Design review of a nanobody against an Epilithonimonas hungarica sorting domain protein

The target was a Por secretion system C-terminal sorting domain-containing protein from Epilithonimonas hungarica, possibly just one domain of it. The binder was a 121-residue nanobody.

Target sequence: MGIVALMNIKNSIKVYPNPVSAGNQYTVNITWDGPALNQIYNLQVYNGNGGYVFGYQPTNGINYTTFSLQNQLPGIFIVNFTLNTGQVISKNILKW

Starting nanobody: QVQLVESGGGSVQAGGSLRLSCAASGVTVSNSLLGWFRQAPGKQREFVAAIVLSGGLTYYADSVKGRFTITRDNAKNTMYLQMDSLKPEDTAVYYCNAKRILRRSSYDDYWGQGTQVTVSS

Structure prediction before any mutation:
């Protein structure tokens, strides 16, 4: 899969709110549609020390997931999206 | 004893610029998240901008993207917020905040006293 196609997939994945905070109970929402629809094999979330936080493997007909960072320290979290091709796209979340 | 002191606030006309400073004293802040928040009268305190020391990643509220720039001067232990193209809606008390991550799944939370920014139409 080429660089333009990867960028289109990455841009159609939304991670919100960013930053997450107490005002939304540290709840993260992830949606994927358009170019990303049916392209994601799994996603995994890691904290800034490389610790595993959350994982989700999408099923047919589902294009969203949600999870809380309430029990995590403030900082940067990395969301790795492994595509069906084996390629990985990353997005960052700031917990404040 | 960590203290955060904001400066650089004031009054400007819409379209103008200000640069806020947040000086840390008492201890060097490391493994820390540095950020700016603001609070207008009658509203909740809201996030403005943040800088993560490792890697230098920055985050901005949508309402300020493209207009505000957060930076840090490591030599002076000071964080800056450059505010350009100011709008009346940017009027607020601006607070700097530092979070220092501790070893035991806890953190210290430090707030400045705030600096007033007033933008006239």
């Amino acid at each position: 899969m080429g660089i333009v196609a990867l960028m289109n997939i990455k841009n159609s994945i939304k991670v919100y709110p960013n930053p997450v905070s107490a005002g939304n109970q540290y709840t993260v929402n992830i949606t994927w549609d358009g170019p990303a629809l049916n392209q994601i094999y799994n996603l995994q979330v890691y904290n800034g020390n490389g610790g595993y936080v959350f994982g989700y493997q999408p099923t047919n007909g589902i294009n969203y997931t949600t999870f809380s960072l309430q029990n995590q320290l403030p900082g940067i979290f990395i969301v790795n999206f492994t595509l069906n091709t084996g390629q990985v796209i990353s997005k960052n979340i700031l917990k404040w | 004893q960590v203290q955060l002191v904001e400066s650089g606030g004031g009054s400007v006309q819409a379209g103008g610029s200000l640069r806020l400073s947040c000086a840390a004293s008492g201890v060097t802040v490391s493994n820390s998240l540095l950020g700016w928040f603001r609070q207008a009268p009658g509203k909740q305190r809201e996030f403005v901008a943040a800088i993560v020391l490792s890697g230098g990643l920055t985050y901005y509220a949508d309402s300020v993207k493209g207009r505000f720039t957060i930076t840090r001067d490591n030599a002076k232990n000071t964080m800056y917020l450059q505010m350009d193209s100011l709008k009346p809606e940017d009027t607020a008390v601006y607070y700097c905040n530092a979070k220092r991550i501790l070893r035991r799944s806890s953190y210290d939370d430090y707030w400045g006293q705030g600096t007033q920014v007033t933008v006239s139409s």

The site on the target comprised the strand residues Gly75, Ile76, Ile78, Asn92, Leu94 and Lys95, and the loop residues Asn18, Pro19, Asn47, Gly48, Asn49, Leu73, Pro74 and Trp96. Numbering runs sequentially along each chain and follows no antibody scheme.

Nothing was measured in a lab, and every structure and outcome here was a computed prediction. In each round a script made changes to the template, meaning the best nanobody so far.

Round 1 changed leucine 33 to valine in CDR1, the first binding loop, and tyrosine 107 to methionine in CDR3. This variant was predicted to bind the target worse. Neither it nor the starting design could be placed reliably on the target, so no contacts explained the loss.

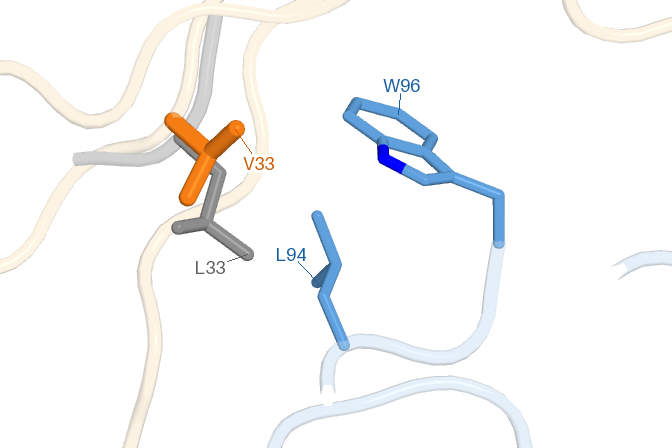
Leucine 33 to valine, with the old side chain in gray, the new one in orange, and target Leu94 and Trp96 in blue. In every panel, a dashed line is a polar contact in that particular model; only those that persist from model to model count as bonds in the text.

For round 2, alanine 50 to methionine in CDR2 and serine 106 to phenylalanine in CDR3, the call was that predicted binding went down. Both changes added hydrophobic bulk, but the nanobody's position remained uncertain, and they were dropped.

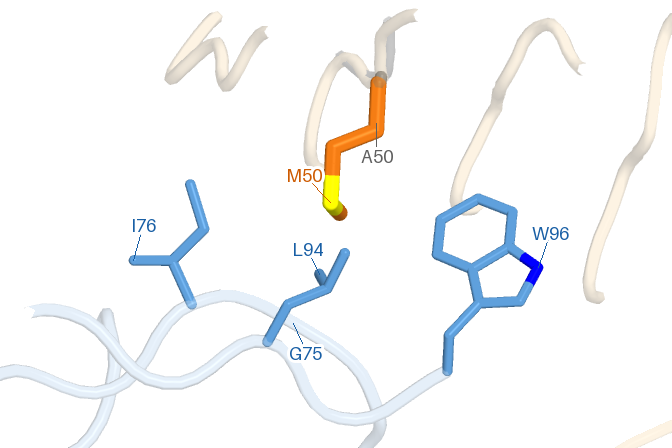
Alanine 50 to methionine, with target Gly75, Ile76, Leu94 and Trp96.

Carrying leucine 34 to alanine in CDR1 and leucine 57 to arginine in CDR2, the modelled complex of round 3 appeared about as stable as the template, which was kept. With neither design convincingly docked, the tie said little about what these positions would tolerate in a formed interface.

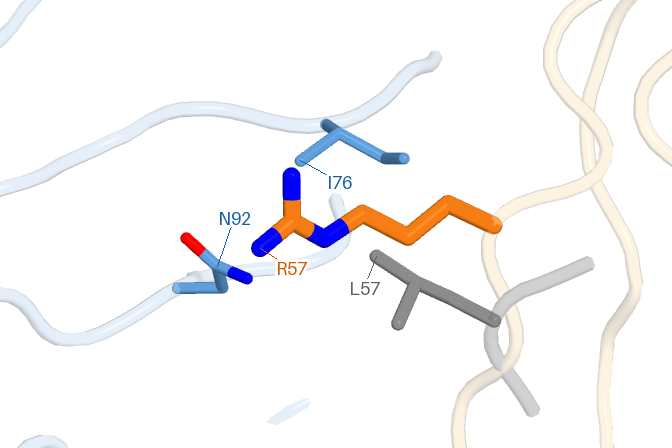
Leucine 57 to arginine, with target Ile76 and Asn92.

The round 4 variant, leucine 34 to tyrosine with glycine 35 to histidine, was predicted to bind worse. Two adjacent rings, one replacing a residue with no side chain, may have crowded the end of CDR1, though there was no dependable geometry to confirm it.

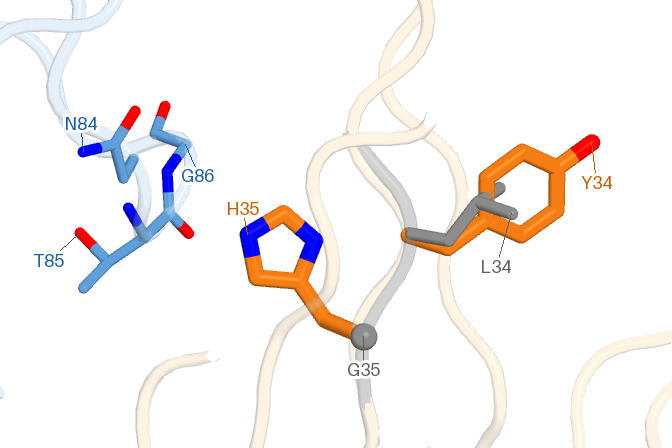
Leucine 34 to tyrosine and glycine 35 to histidine, with target Asn84, Thr85 and Gly86.

Round 5 paired leucine 34 to proline with valine 52 to threonine in CDR2, and computed binding was down. Proline restricts the backbone and removes a hydrogen bond donor, but without a settled binding mode neither change could be blamed.

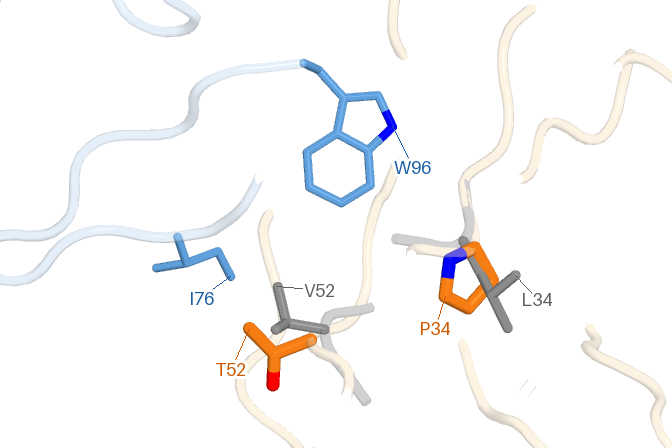
Leucine 34 to proline and valine 52 to threonine, with target Ile76 and Trp96.

With alanine 50 to leucine and, in CDR3, lysine 99 to methionine, the predicted complex of round 6 appeared less stable than the template. Its arrangement was again uncertain. A larger residue at position 50 had now featured in two losses, a weak hint that a small one suited it.

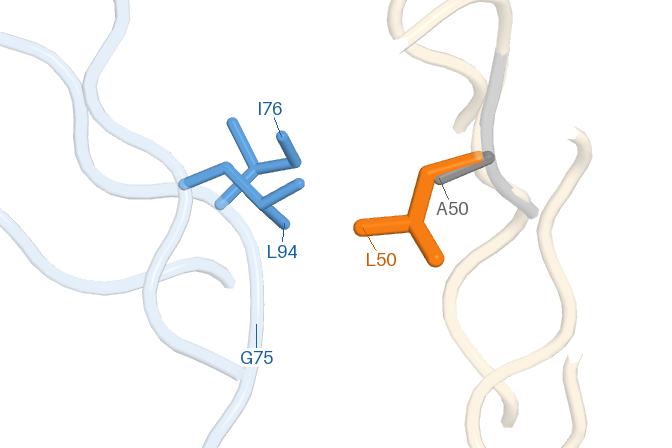
Alanine 50 to leucine, with target Gly75, Ile76 and Leu94.

Round 7 changed leucine 33 to phenylalanine and serine 106 to glycine, giving a variant expected to bind worse. The larger ring in CDR1 and the more flexible backbone in CDR3 produced no trustworthy interface to interpret.

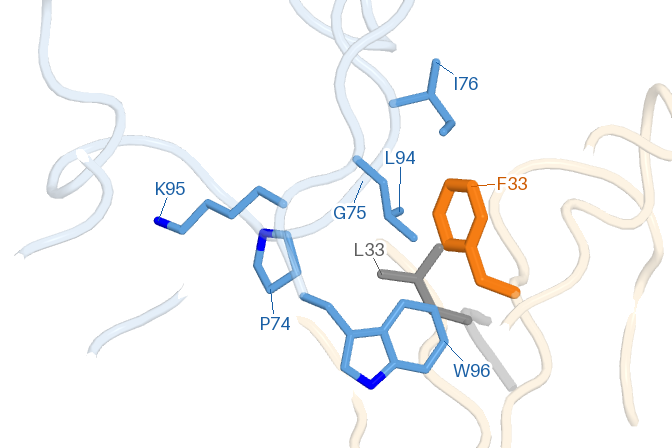
Leucine 33 to phenylalanine, with target Pro74, Gly75, Ile76, Leu94, Lys95 and Trp96.

The call for round 8, serine 30 to aspartate with leucine 33 to isoleucine, was a fall in predicted binding. Both changes lay in CDR1, and the docking stayed too uncertain to show why. The starting design remained the template.

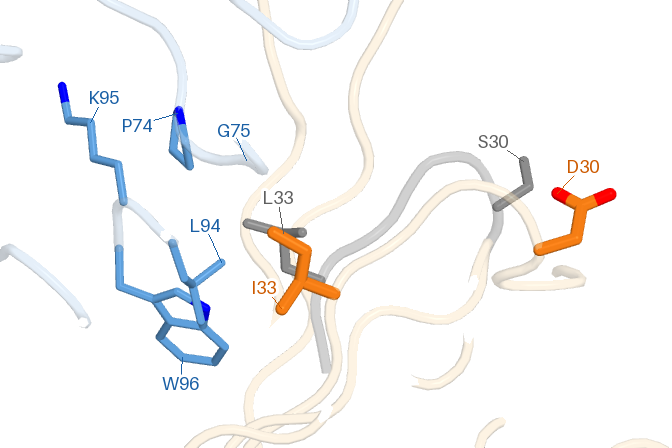
Serine 30 to aspartate and leucine 33 to isoleucine, with target Pro74, Gly75, Leu94, Lys95 and Trp96.

Carrying asparagine 97 to aspartate and isoleucine 101 to tyrosine, both in CDR3, the modelled complex of round 9 appeared more stable than the template. The nanobody now took up a defined position. Its Asp97 lay against target Trp96 and formed a hydrogen bond with it, while its Tyr101 rested on target Leu73 and Pro74 and hydrogen bonded to that proline's backbone.

A carboxylate is a strong hydrogen bond acceptor, and tyrosine offers both a flat ring for nonpolar neighbours and a hydroxyl for polar ones. Either change could plausibly have anchored the loop, and this round did not separate them. Both went into the new template.

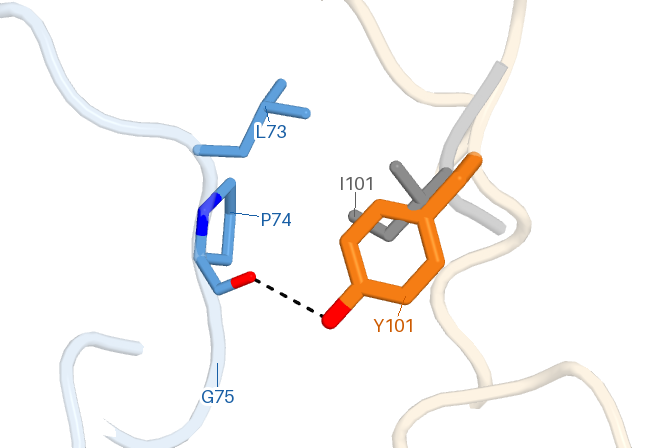
Isoleucine 101 to tyrosine, with target Leu73, Pro74 and Gly75.

The round 10 variant, leucine 33 to phenylalanine with tyrosine 101 to threonine, was predicted to bind far worse. In the template, Leu33 sat against target Pro74 and Trp96, and Tyr101 held the same proline. The variant no longer docked reliably. Threonine was probably too short to replace the tyrosine, and phenylalanine may have fitted poorly in the leucine's space.

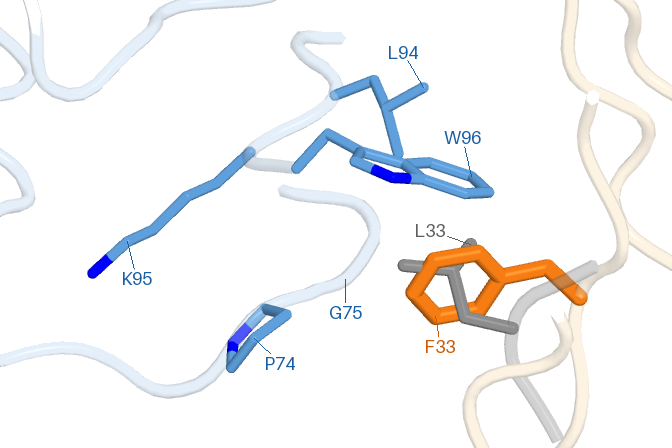
Leucine 33 to phenylalanine, with target Pro74, Gly75, Leu94, Lys95 and Trp96.

For round 11, valine 52 to aspartate and serine 106 to glycine, predicted binding was sharply up. The local contacts did not explain the gain: Val52 had leaned on target Ile76, which Asp52 only grazed, and position 106 just brushed target Leu73 before and after.

Elsewhere, the binder's Ala50 met target Leu94, and its Thr58 gained a backbone hydrogen bond to target Asn92. Its Tyr59 left target Ile76 and hydrogen bonded to the backbone of target Asn18. The pair may therefore have helped by letting CDR2 settle differently. Both changes were carried forward.

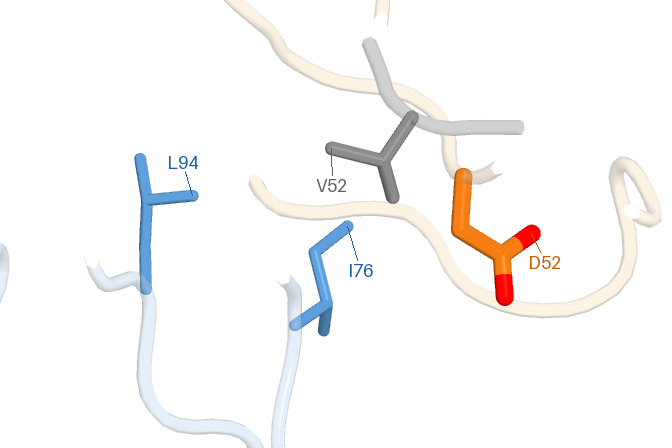
Valine 52 to aspartate, with target Ile76 and Leu94.

With leucine 33 to glutamate and tyrosine 107 to glycine, the computed complex of round 12 appeared far less stable than the template. Leu33 had touched target Pro74, Gly75 and Trp96, and Tyr107 had also covered that proline. Putting a charge against this nonpolar patch while removing a ring from it could explain why the variant lost its defined position.

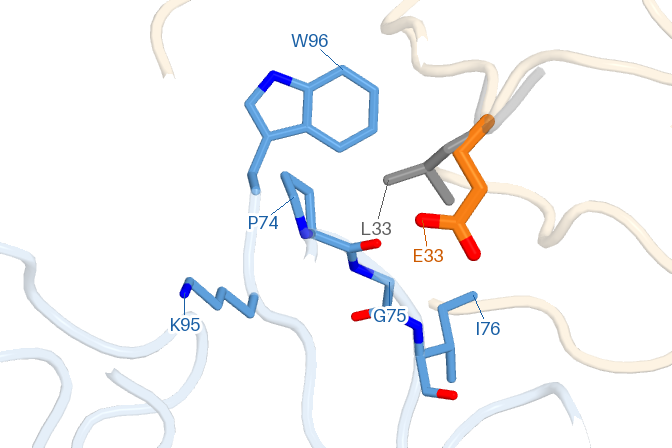
Leucine 33 to glutamate, with target Pro74, Gly75, Ile76, Lys95 and Trp96.

Round 13 changed leucine 57 to isoleucine and aspartate 97 to asparagine, and the variant was predicted to bind far worse. Leu57 had reached target Ile76 and Ile78, whereas Ile57 reached only the first. Asn97 still lay against target Trp96 but lacked the hydrogen bond. The binder's Ala50 also lost target Leu94, while its Phe47 gained contact with target Trp96. The missing hydrogen bond was a plausible cause, although the different branching of isoleucine may also have disturbed CDR2.

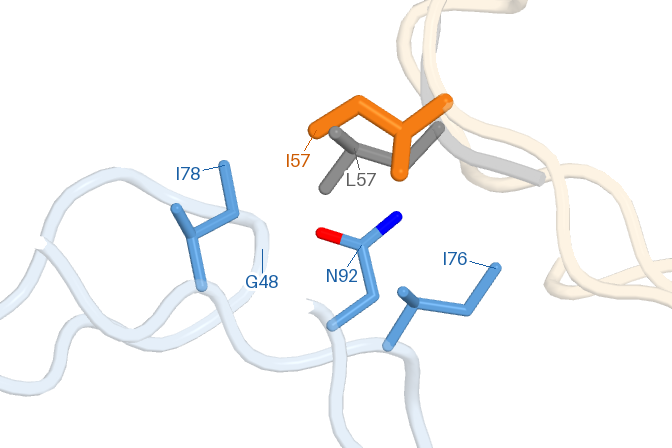
Leucine 57 to isoleucine, with target Gly48, Ile76, Ile78 and Asn92.

The call for round 14, glycine 55 to asparagine and leucine 57 to alanine in CDR2, was that predicted binding went up. Gly55 had made no consistent contact, but Asn55 met target Gly48 and hydrogen bonded to the backbone of target Ile76. Ala57 kept target Ile76 and gave up target Ile78. In addition, Asp52 now pressed against target Ile76 and hydrogen bonded to its backbone, and Leu33 reached target Leu94.

The new amide and the smaller residue at 57 may together have let the loop sit closer to the target's strand. This variant became the template.

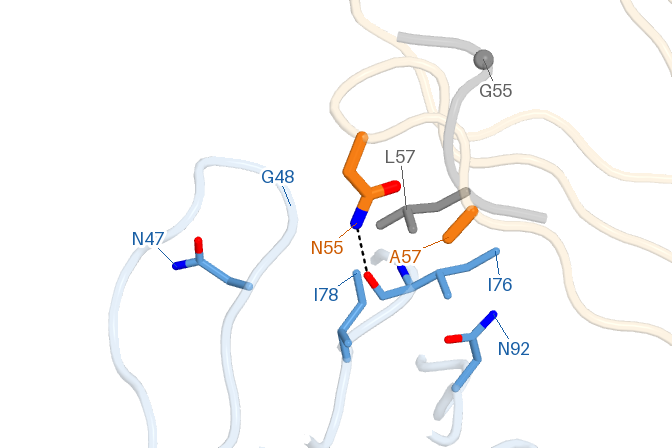
Glycine 55 to asparagine and leucine 57 to alanine, with target Asn47, Gly48, Ile76, Ile78 and Asn92.

Carrying leucine 33 to tyrosine and tyrosine 107 to aspartate, the modelled complex of round 15 appeared far less stable than the template. Leu33 had been surrounded by target Pro74, Gly75, Ile76, Leu94 and Trp96, with Tyr107 against the proline, and the variant had no reliable placement. Tyrosine may have been too large for that space, and aspartate was probably a poor substitute for a ring beside proline.

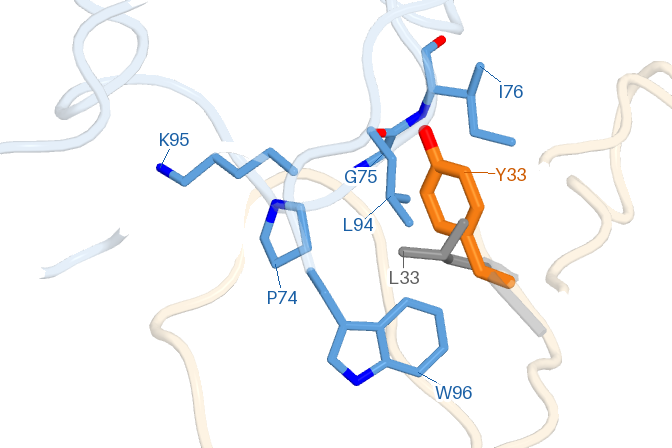
Leucine 33 to tyrosine, with target Pro74, Gly75, Ile76, Leu94, Lys95 and Trp96.

The round 16 variant, aspartate 52 to valine with asparagine 55 to glycine, was expected to bind far worse. Restoring these starting residues removed both side chains at the positions that had hydrogen bonded to the backbone of target Ile76, and the docking became uncertain. This supported the importance of the polar pair without showing which member mattered more.

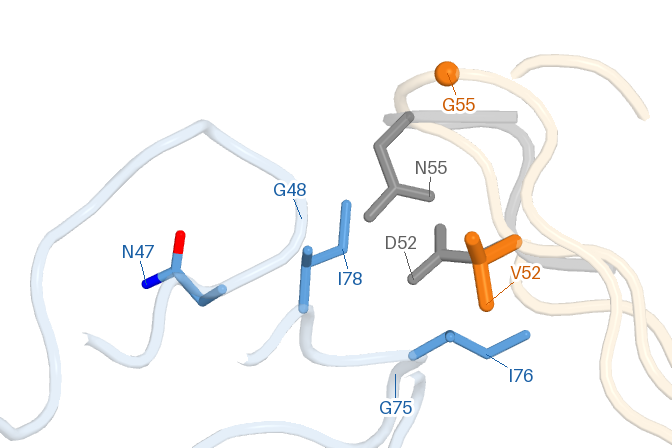
Aspartate 52 to valine and asparagine 55 to glycine, with target Asn47, Gly48, Gly75, Ile76 and Ile78.

For round 17, threonine 28 to aspartate in CDR1 and tyrosine 101 to isoleucine, computed binding was down. Position 28 had no lasting contact with the target in either form. Ile101 kept target Leu73 but lost both the packing and the backbone hydrogen bond at target Pro74. That made position 101 the likelier cause and suggested that hydrophobicity alone could not replace the tyrosine.

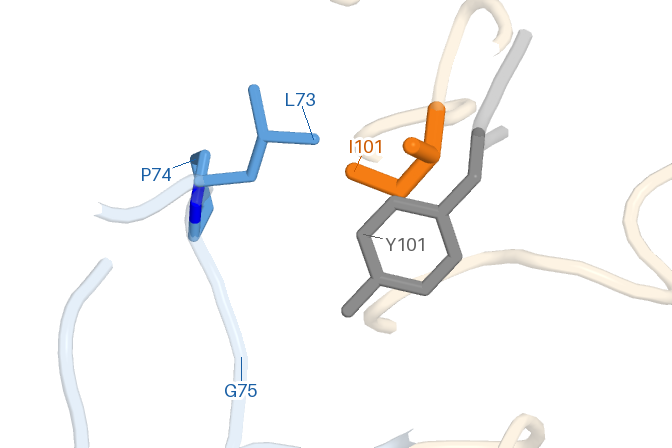
Tyrosine 101 to isoleucine, with target Leu73, Pro74 and Gly75.

With asparagine 55 to aspartate and tyrosine 101 to isoleucine, the predicted complex of round 18 appeared far less stable than the template. The nanobody docked differently. Asp55 formed a salt bridge with target Lys10 in place of the contacts at target Gly48 and Ile76, and position 101 moved from target Leu73 and Pro74 to target Ile76 and Ile78. Since Ile101 had come with a smaller loss in round 17, Asp55 probably added to the damage, perhaps because a carboxylate cannot donate a hydrogen bond as an amide can.

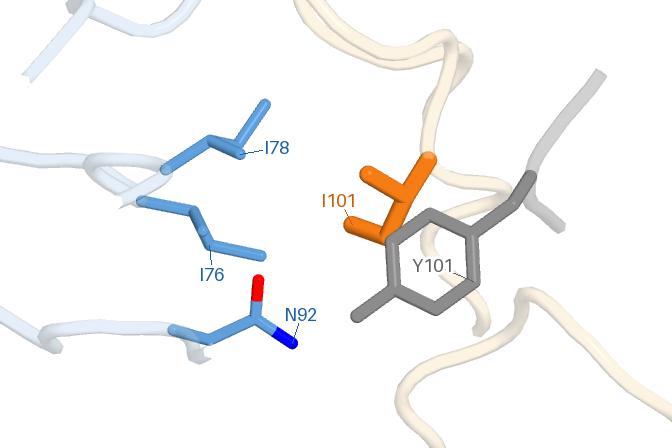
Tyrosine 101 to isoleucine, with target Ile76, Ile78 and Asn92.

The best design overall was the template from round 14, which differed from the start by Asp52, Asn55, Ala57, Asp97, Tyr101 and Gly106. It was predicted to bind far better than the starting nanobody, with moderate confidence in the modelled interface.

Final nanobody: QVQLVESGGGSVQAGGSLRLSCAASGVTVSNSLLGWFRQAPGKQREFVAAIDLSNGATYYADSVKGRFTITRDNAKNTMYLQMDSLKPEDTAVYYCDAKRYLRRSGYDDYWGQGTQVTVSS

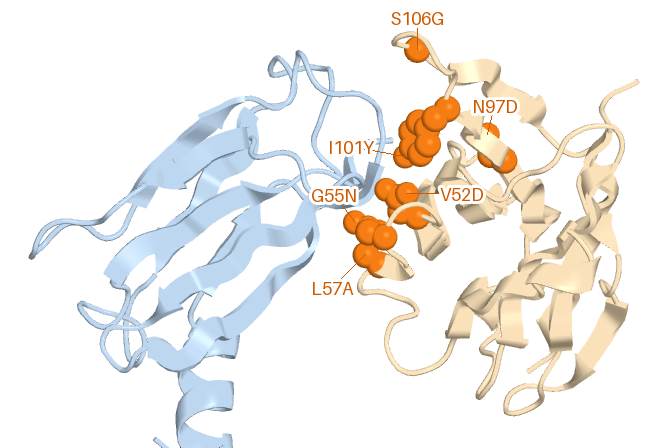
The whole final complex, with the target in pale blue, the binder in pale orange, and side chains that differ from the start as orange spheres.

The predictions favored a binder that covered the target's nonpolar patch at Pro74, Ile76, Leu94 and Trp96 and made hydrogen bonds to the backbone around it. On the binder, that meant leucine at 33 in the middle of the patch, supported by framework Phe37 on target Trp96, framework Phe47 on target Pro19 and Leu94, and a small Ala50. In CDR3 they favored aspartate at 97 for its hydrogen bond to target Trp96 and tyrosines at 101 and 107 against target Pro74, with Lys99 lying against both of those target residues. In CDR2 they favored aspartate at 52 and asparagine at 55 facing the backbone of target Ile76, alongside a small alanine at 57. The binder's Ser54, Thr58 and Tyr59 added hydrogen bonds to target Gly48, Asn92 and Asn18, respectively.

The predictions went against every variant that replaced Leu33, whether with a smaller, differently branched, aromatic or charged residue. They also disfavored variants that enlarged Ala50, removed the ring at 101 or 107, returned 97 to asparagine, put a negative charge at 55, or stripped out the polar pair at 52 and 55. Every change was made with a partner, so these preferences for single positions remain inferences.